The target is an ESAT-6-like protein from Bacillales.

Target sequence: MAQHIDAKPEELRGSADRYMKASENTESVIGDLDTEKGFLLDSWKGAAQEAFVSQYEELRPSFVQMKELAAQISEQLRQSANAIEENDANIASRIRG

Starting minibinder: DEEEEEFEEFIEEMEELAESPRSKFLVNRLKEALENYKETKKEEKEAEEKGEDLEAKFLKAQKSSLLGMMKLLKLALEIRLAN

A model of the two together, with the target as the first chain:
Amino acid sequence: MAQHIDAKPEELRGSADRYMKASENTESVIGDLDTEKGFLLDSWKGAAQEAFVSQYEELRPSFVQMKELAAQISEQLRQSANAIEENDANIASRIRG
Amino acid sequence: DEEEEEFEEFIEEMEELAESPRSKFLVNRLKEALENYKETKKEEKEAEEKGEDLEAKFLKAQKSSLLGMMKLLKLALEIRLAN
Repeated sequence: MAQHIDAKPEELRGSADRYMKASENTESVIGDLDTEKGFLLDSWKGAAQEAFVSQYEELRPSFVQMKELAAQISEQLRQSANAIEENDANIASRIRG
Repeated sequence: DEEEEEFEEFIEEMEELAESPRSKFLVNRLKEALENYKETKKEEKEAEEKGEDLEAKFLKAQKSSLLGMMKLLKLALEIRLAN
């Protein structure tokens, strides 16, 4: 959805921080689950271990996609904030002279 | 909701039963994921009320991802407890 009204750079950066935090949290849990998978493969073989590994392998691509999407949205919001600031500075320079 | 209560009860049980540093670490990660899940649900509802459809869609996907992560963390803890 295009939000083209009254978005201030500070508000866009705040939103970008929230998306980046979501990406970082997702990446951190992926790391923890990767560690658990490695632990189970090295130390235990059984039906429960196989269920964990199978379920995790099936879901892991969606976790990675979520991490990447959140990071991309954060970057876009940050670039939008920068563009607004540059445009405001350019306009002020032309007016003041 | 019913799943949040099940995870809260499971976490309380694991705080008593988890003895190894790794198990305690995983309990804390599950607690953090549950808090993120609750916050994401709240944000999703707010976005829906404001008509922010793309934001609501993202938050719904994030909520689903968090739930999957929580279930896997719970399973990892169950496996460690059984052994």

Every structure and binding outcome here comes from prediction, and none has been measured.

The first trial is Asn36Asp, a swap thought to leave the binder just as able to bind the target. This residue in the binder's second helix only grazes the target's Asn25, whether as an amide or an acid, so the added charge seems to have little to act on. Asn36 stays.

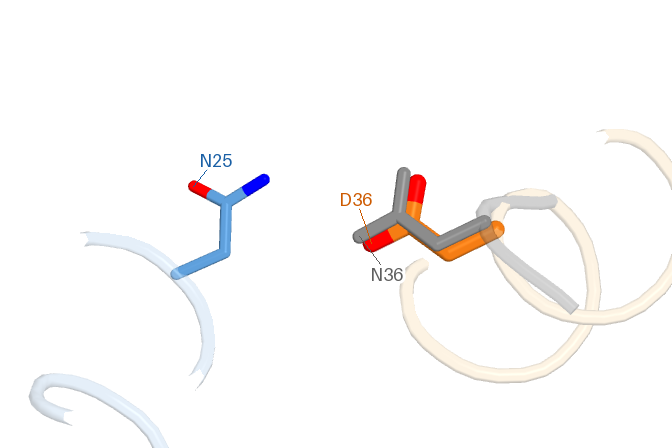
Asn36Asp beside the target's Asn25, with the old side chain in gray, the new one in orange and target residues in blue. These views use one predicted model apiece and draw its polar contacts as dashes; the text follows the consensus of the predictions, so the two can differ.

Under Leu75Met, in the binder's third helix, the interface is predicted to become stronger. Both side chains rest against the target's Phe52, so the contacts alone don't explain the gain, though the longer, more flexible methionine may fit the ring better. Met75 joins the working design.

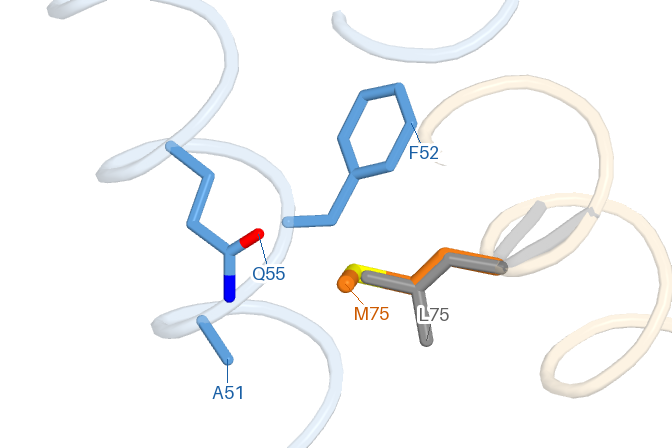
Leu75Met with the target's Ala51, Phe52 and Gln55.

The interaction made by the Met69Ala variant is expected to lose strength against the working design. From the third helix, the binder's Met69 reaches Thr26, Val29 and Phe63 on the target, while alanine reaches only Phe63. That probably leaves a largely hydrophobic patch underfilled, and methionine is retained.

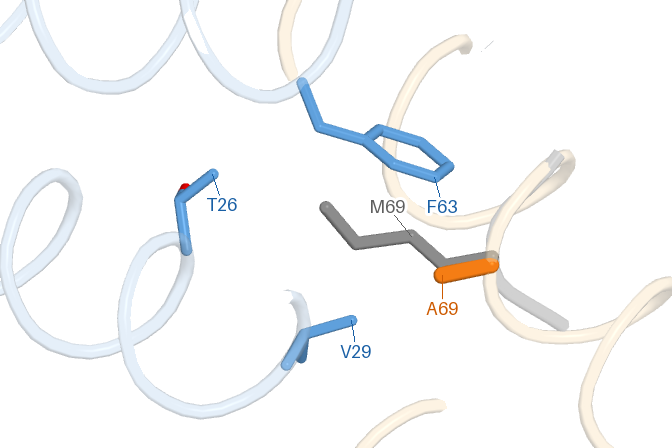
Met69Ala with the target's Thr26, Val29 and Phe63.

The Glu55Pro variant is thought to bind about as well as the working design. Glutamate and proline alike just brush the target's Tyr19. Proline often disrupts helices, but this position early in the third helix appears to tolerate it. The swap is not kept.

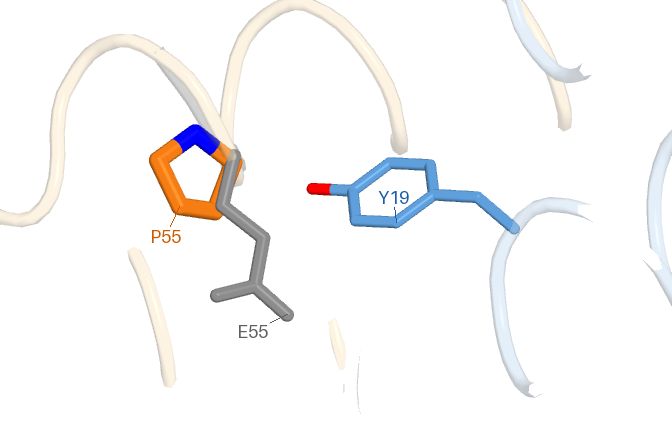
Glu55Pro near the target's Tyr19.

With Asn83His, the modelled interface becomes neither stronger nor weaker. The asparagine at the binder's C-terminal tip lies against the target's loop residue Trp44, whereas histidine finds no lasting partner. Elsewhere, the binder's Glu55 picks up a hydrogen bond to the target's Tyr19. The terminal contact may be worth little, or the changes may cancel. Asn83 remains.

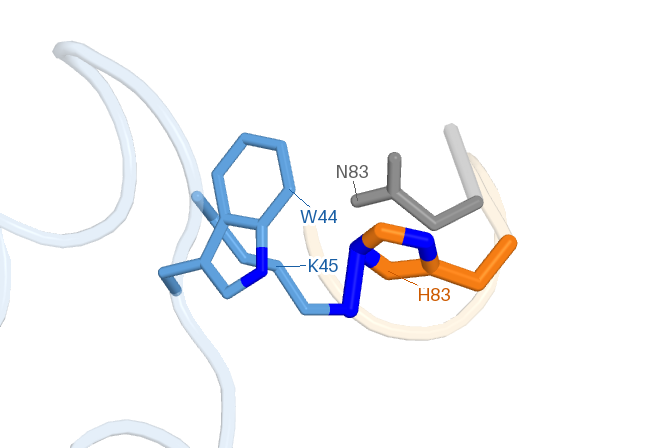
Asn83His with the target's Trp44 and Lys45.

The Phe58Leu variant is predicted to keep the strength of the working design. That is surprising, because this third-helix phenylalanine covers the target's Tyr19, Met66, Leu69, Ala70 and Ile73, and leucine holds on to Ile73 alone.

Other contacts shift too. The binder's Glu43 gains a salt bridge to the target's Arg18, and its Ser65 replaces its Gln62 against the target's Met66. Its Arg29 gives up a hydrogen bond to the target's Ser28 and gains contact with Val29. These rearrangements may offset the smaller side chain, but the working design keeps Phe58.

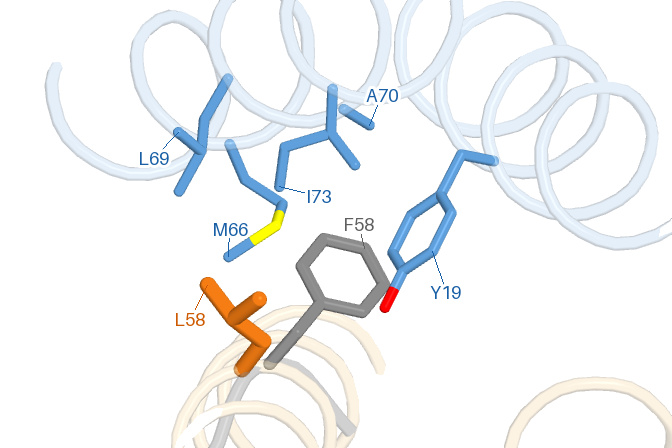
Phe58Leu with the target's Tyr19, Met66, Leu69, Ala70 and Ile73.

Arg29Lys, in the second helix, is expected to leave the binder's hold on the target much the same. Like arginine, lysine forms a hydrogen bond to the target's Ser28 and a salt bridge to Asp32, though it packs less against Ser28. Either long, positively charged side chain seems to serve, and Arg29 stays.

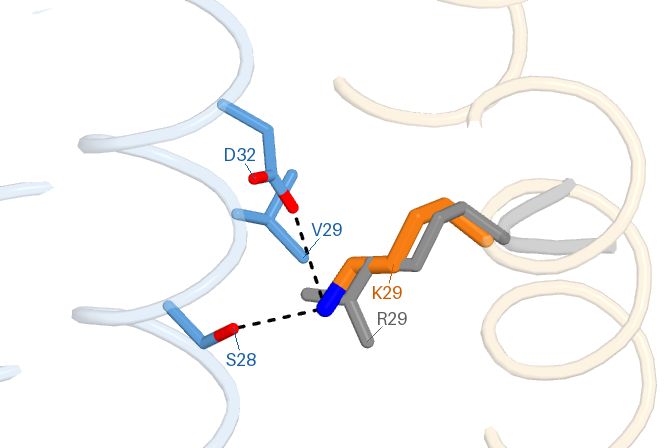
Arg29Lys with the target's Ser28, Val29 and Asp32.

Under Leu72Tyr, the interface is predicted to become far weaker. The binder's Leu72, on the third helix, nestles among the target's Leu33, Phe52, Gln55, Tyr56 and Phe63. With tyrosine, the complex cannot be modelled reliably, so there are no new contacts to compare. A bulky ring with a polar tip is probably too much for this mostly hydrophobic pocket, and leucine is retained.

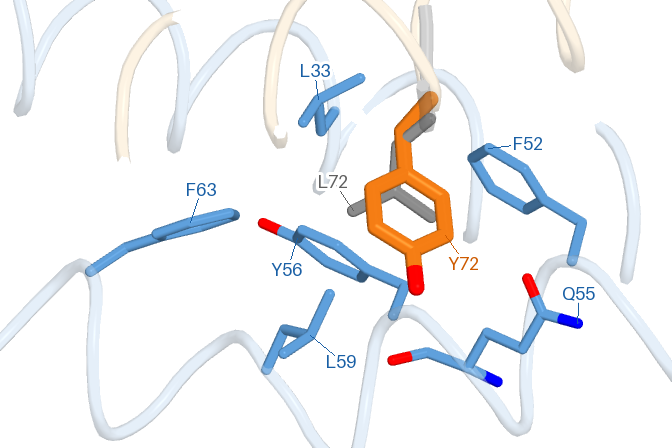
Leu72Tyr among the target's Leu33, Phe52, Gln55, Tyr56, Leu59 and Phe63.

The interaction made by the Arg22Met variant loses a great deal of predicted strength. The binder's Arg22, in the second helix, forms a salt bridge with the target's Glu36, donates a hydrogen bond to the backbone of Asp32 and leans on Thr35. Methionine is long but has neither the charge nor a donor, and it makes no stable contact. The binder's Leu26 also comes away from Glu36. The swap is dropped.

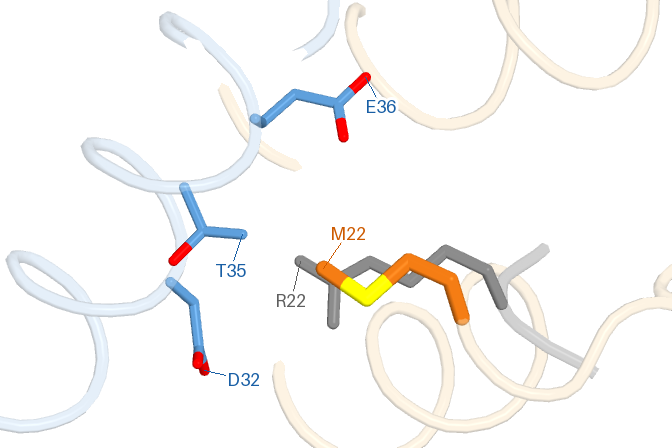
Arg22Met with the target's Asp32, Thr35 and Glu36.

Arg22Tyr is thought to leave the binder far less able to bind. Tyrosine only skims the target's Asp32, Thr35 and Glu36, and the binder's Leu26 again loses contact with Glu36. A hydroxyl on a rigid ring is apparently no substitute for a cation beside these acids, so this swap is also set aside.

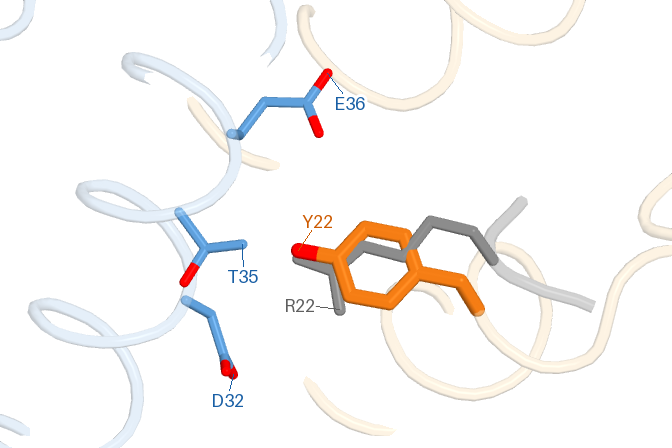
Arg22Tyr with the target's Asp32, Thr35 and Glu36.

With Arg22His, the computed interface becomes much weaker. Histidine does hydrogen-bond to the target's Glu36, but arginine's salt bridge and its other contacts are gone, and the binder's Gln62 leaves the target's Met66. Taken together, the swaps here suggest that the position needs arginine's combination of reach and positive charge. Arg22 stays.

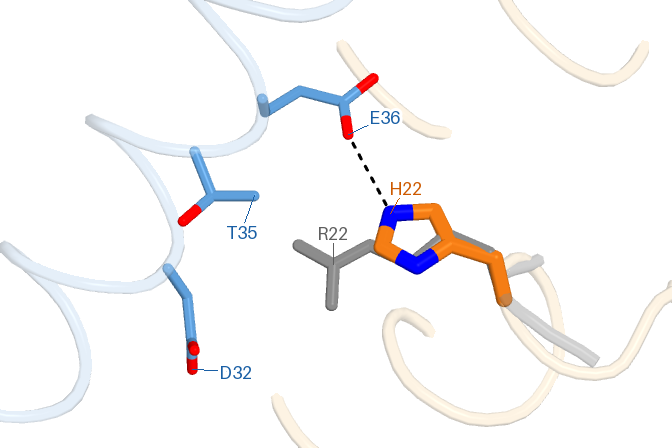
Arg22His with the target's Asp32, Thr35 and Glu36.

The Asn83Tyr variant is expected to match the working design in strength. Tyrosine sits against the target's Trp44 as asparagine does, and the binder's Ser65 gains a contact with the target's Met66. Since neither losing the Trp44 contact nor making it with a ring changes the outcome, the binder's tip likely matters little. The swap is not adopted.

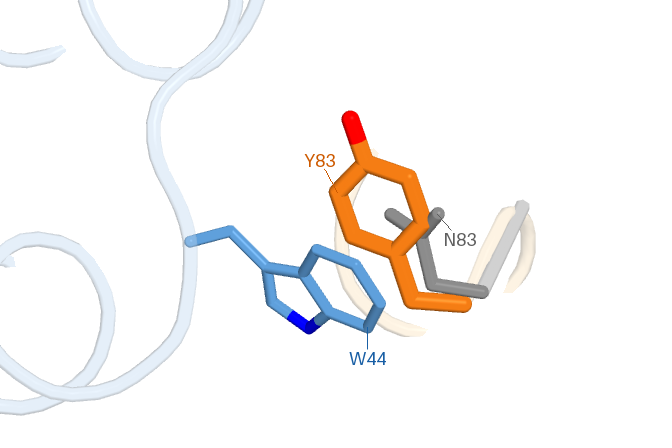
Asn83Tyr beside the target's Trp44.

Arg80Met is predicted to make the binder much less able to bind. Near the end of the third helix, Arg80 forms its own salt bridge to the target's Glu36 and lies along Phe39, while methionine scarcely reaches Glu36. The binder's Arg22 shifts onto Phe39, losing the target's Asp32 backbone and Thr35, and the binder's Ala76 parts from Glu36. The charge at position 80 seems to help organize this whole region, so arginine is kept.

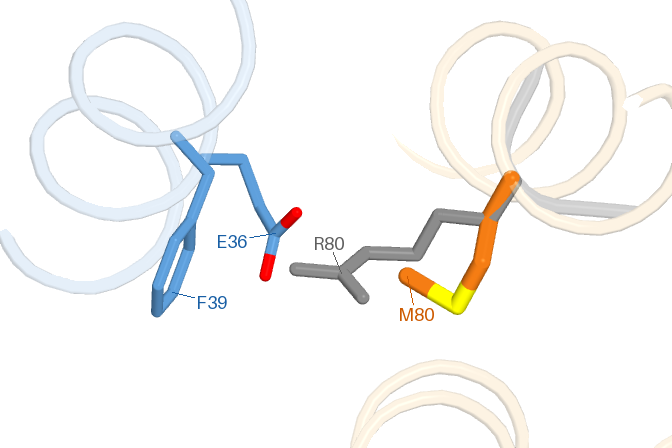
Arg80Met with the target's Glu36 and Phe39.

Under Leu26Phe, the interface is expected to weaken. Both residues touch the target's Glu36 from the second helix, but with phenylalanine the binder's Arg22 loses its hydrogen bond to the target's Asp32 backbone and its contact with Thr35. The larger ring may crowd the arginine one helical turn away. Leu26 remains.

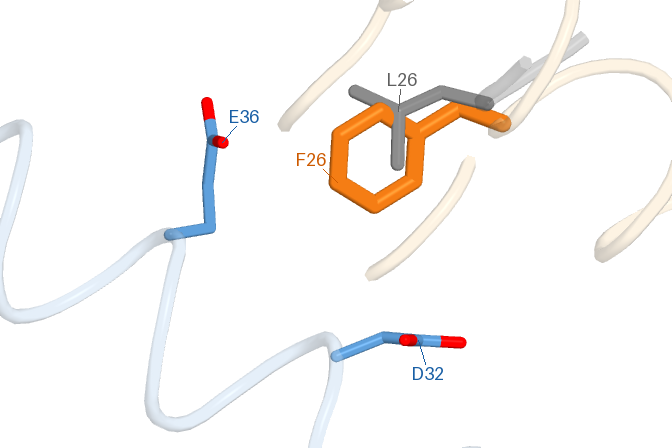
Leu26Phe with the target's Asp32 and Glu36.

The interaction made by the Ala76Asp variant is predicted to lose much of its strength. This third-helix alanine sits right against the target's Glu36, so aspartate puts one negative charge beside another. Repulsion probably outweighs the new contacts with the target's Phe52 and, through the binder's Ile79, with Gln49. The binder's Arg22 also slips off the target's Asp32 backbone and Thr35, and its Gln62 off Met66. Alanine is retained.

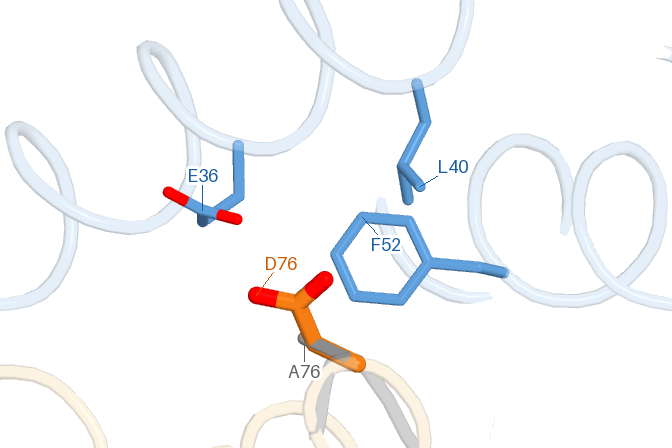
Ala76Asp with the target's Glu36, Leu40 and Phe52.

The Glu55Phe variant is thought to leave the binder less able to bind. Phenylalanine settles against the target's Arg18 and Tyr19, where glutamate hardly touches Tyr19, so the contacts don't account for the decline. Losing the negative charge is an unlikely explanation by itself, since proline is tolerated here. The swap is dropped.

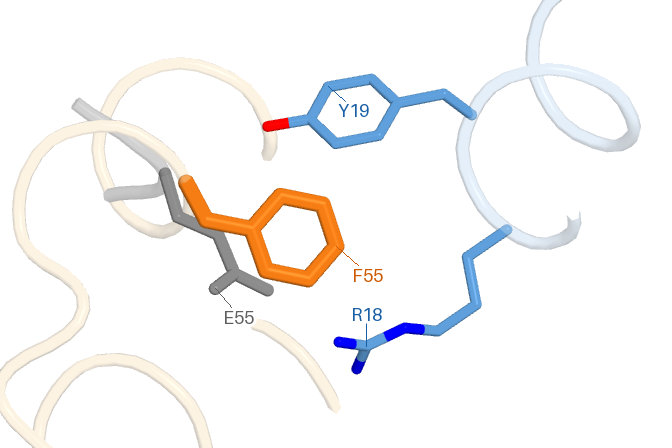
Glu55Phe with the target's Arg18 and Tyr19.

With Arg29His, the modelled interface becomes far weaker. Histidine still lies against the target's Ser28 and Asp32 and hydrogen-bonds to both, but the salt bridge to Asp32 disappears. Lysine preserves both that bridge and the predicted strength, which points to positive charge as the requirement. Arg29 stays.

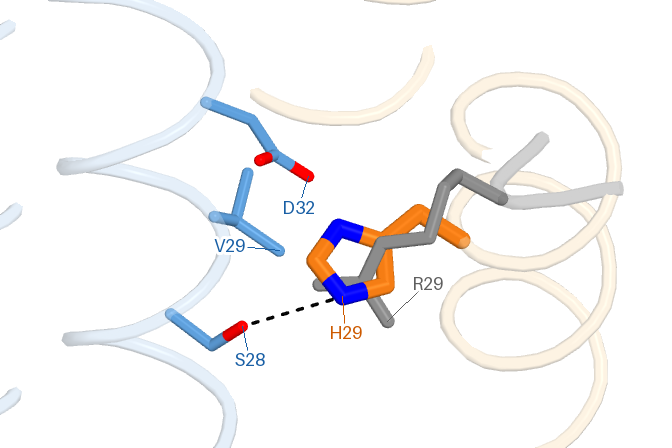
Arg29His with the target's Ser28, Val29 and Asp32.

The interaction made by the Gln62Tyr variant is predicted to gain strength over the working design. From the third helix, glutamine touches only the target's Met66. Tyrosine keeps that contact, extends to Ala22 and forms a hydrogen bond with Asn25. A nonpolar ring with a polar tip seems well matched to this mixed surface, and Tyr62 is carried forward.

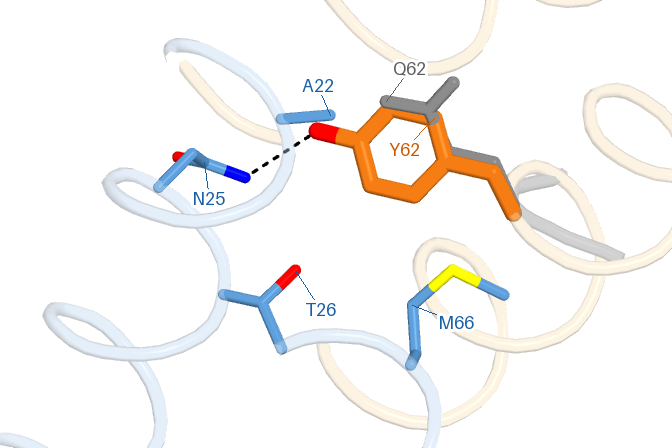
Gln62Tyr with the target's Ala22, Asn25, Thr26 and Met66.

Ala61Tyr, next door in the same helix, is thought to leave the binder about as able to bind as the working design. Alanine just grazes the target's Met66, while tyrosine lies against Met66 and Leu69 and hydrogen-bonds to the backbone of the target's Ser62. Why these extra contacts bring no gain is unclear. Ala61 remains.

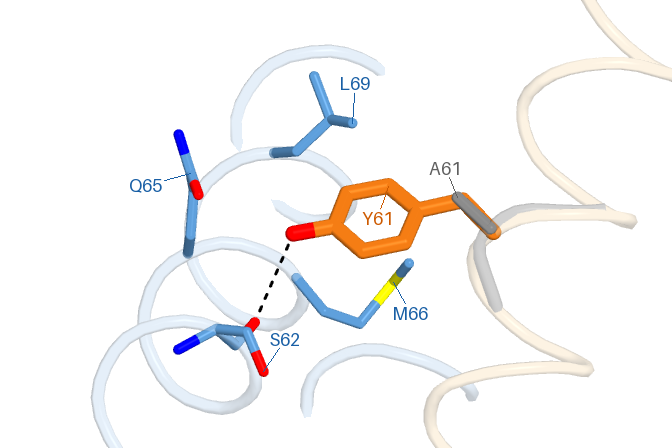
Ala61Tyr with the target's Ser62, Gln65, Met66 and Leu69.

The best design overall carries Leu75Met and Gln62Tyr. It is predicted to bind far better than the starting design, with a confidently modelled interface in which its Met75 touches the target's Ala51 and Gln55 as well as Phe52.

Final sequence: DEEEEEFEEFIEEMEELAESPRSKFLVNRLKEALENYKETKKEEKEAEEKGEDLEAKFLKAYKSSLLGMMKLLKMALEIRLAN

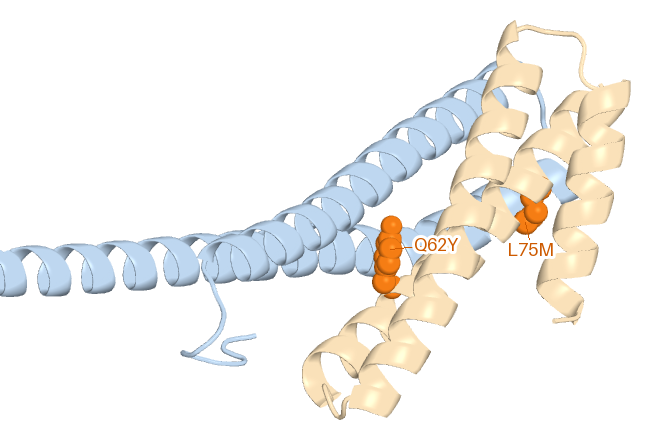
The whole final complex, with the target in pale blue, the binder in pale orange and the side chains that differ from the start as orange spheres.

The predictions favor a binder that meets the target's Asp32 and Glu36 with long, positively charged side chains: arginine at binder positions 22 and 80, and arginine or lysine at 29. Along the target's hydrophobic face, they favor well-fitted nonpolar residues, with leucine at binder position 72, methionine at 69 and methionine at 75. Tyrosine at binder position 62 adds both packing and a hydrogen bond to the target's Asn25. Position 58 accepts phenylalanine or leucine, and positions 36, 61 and 83 tolerate the swaps tried.

The predictions disfavor removing any of those positive charges, even when a hydrogen bond remains, or placing an acid at binder position 76 beside the target's Glu36. They also argue against shrinking the binder's Met69 to alanine and against aromatic rings at binder positions 26, 55 and 72.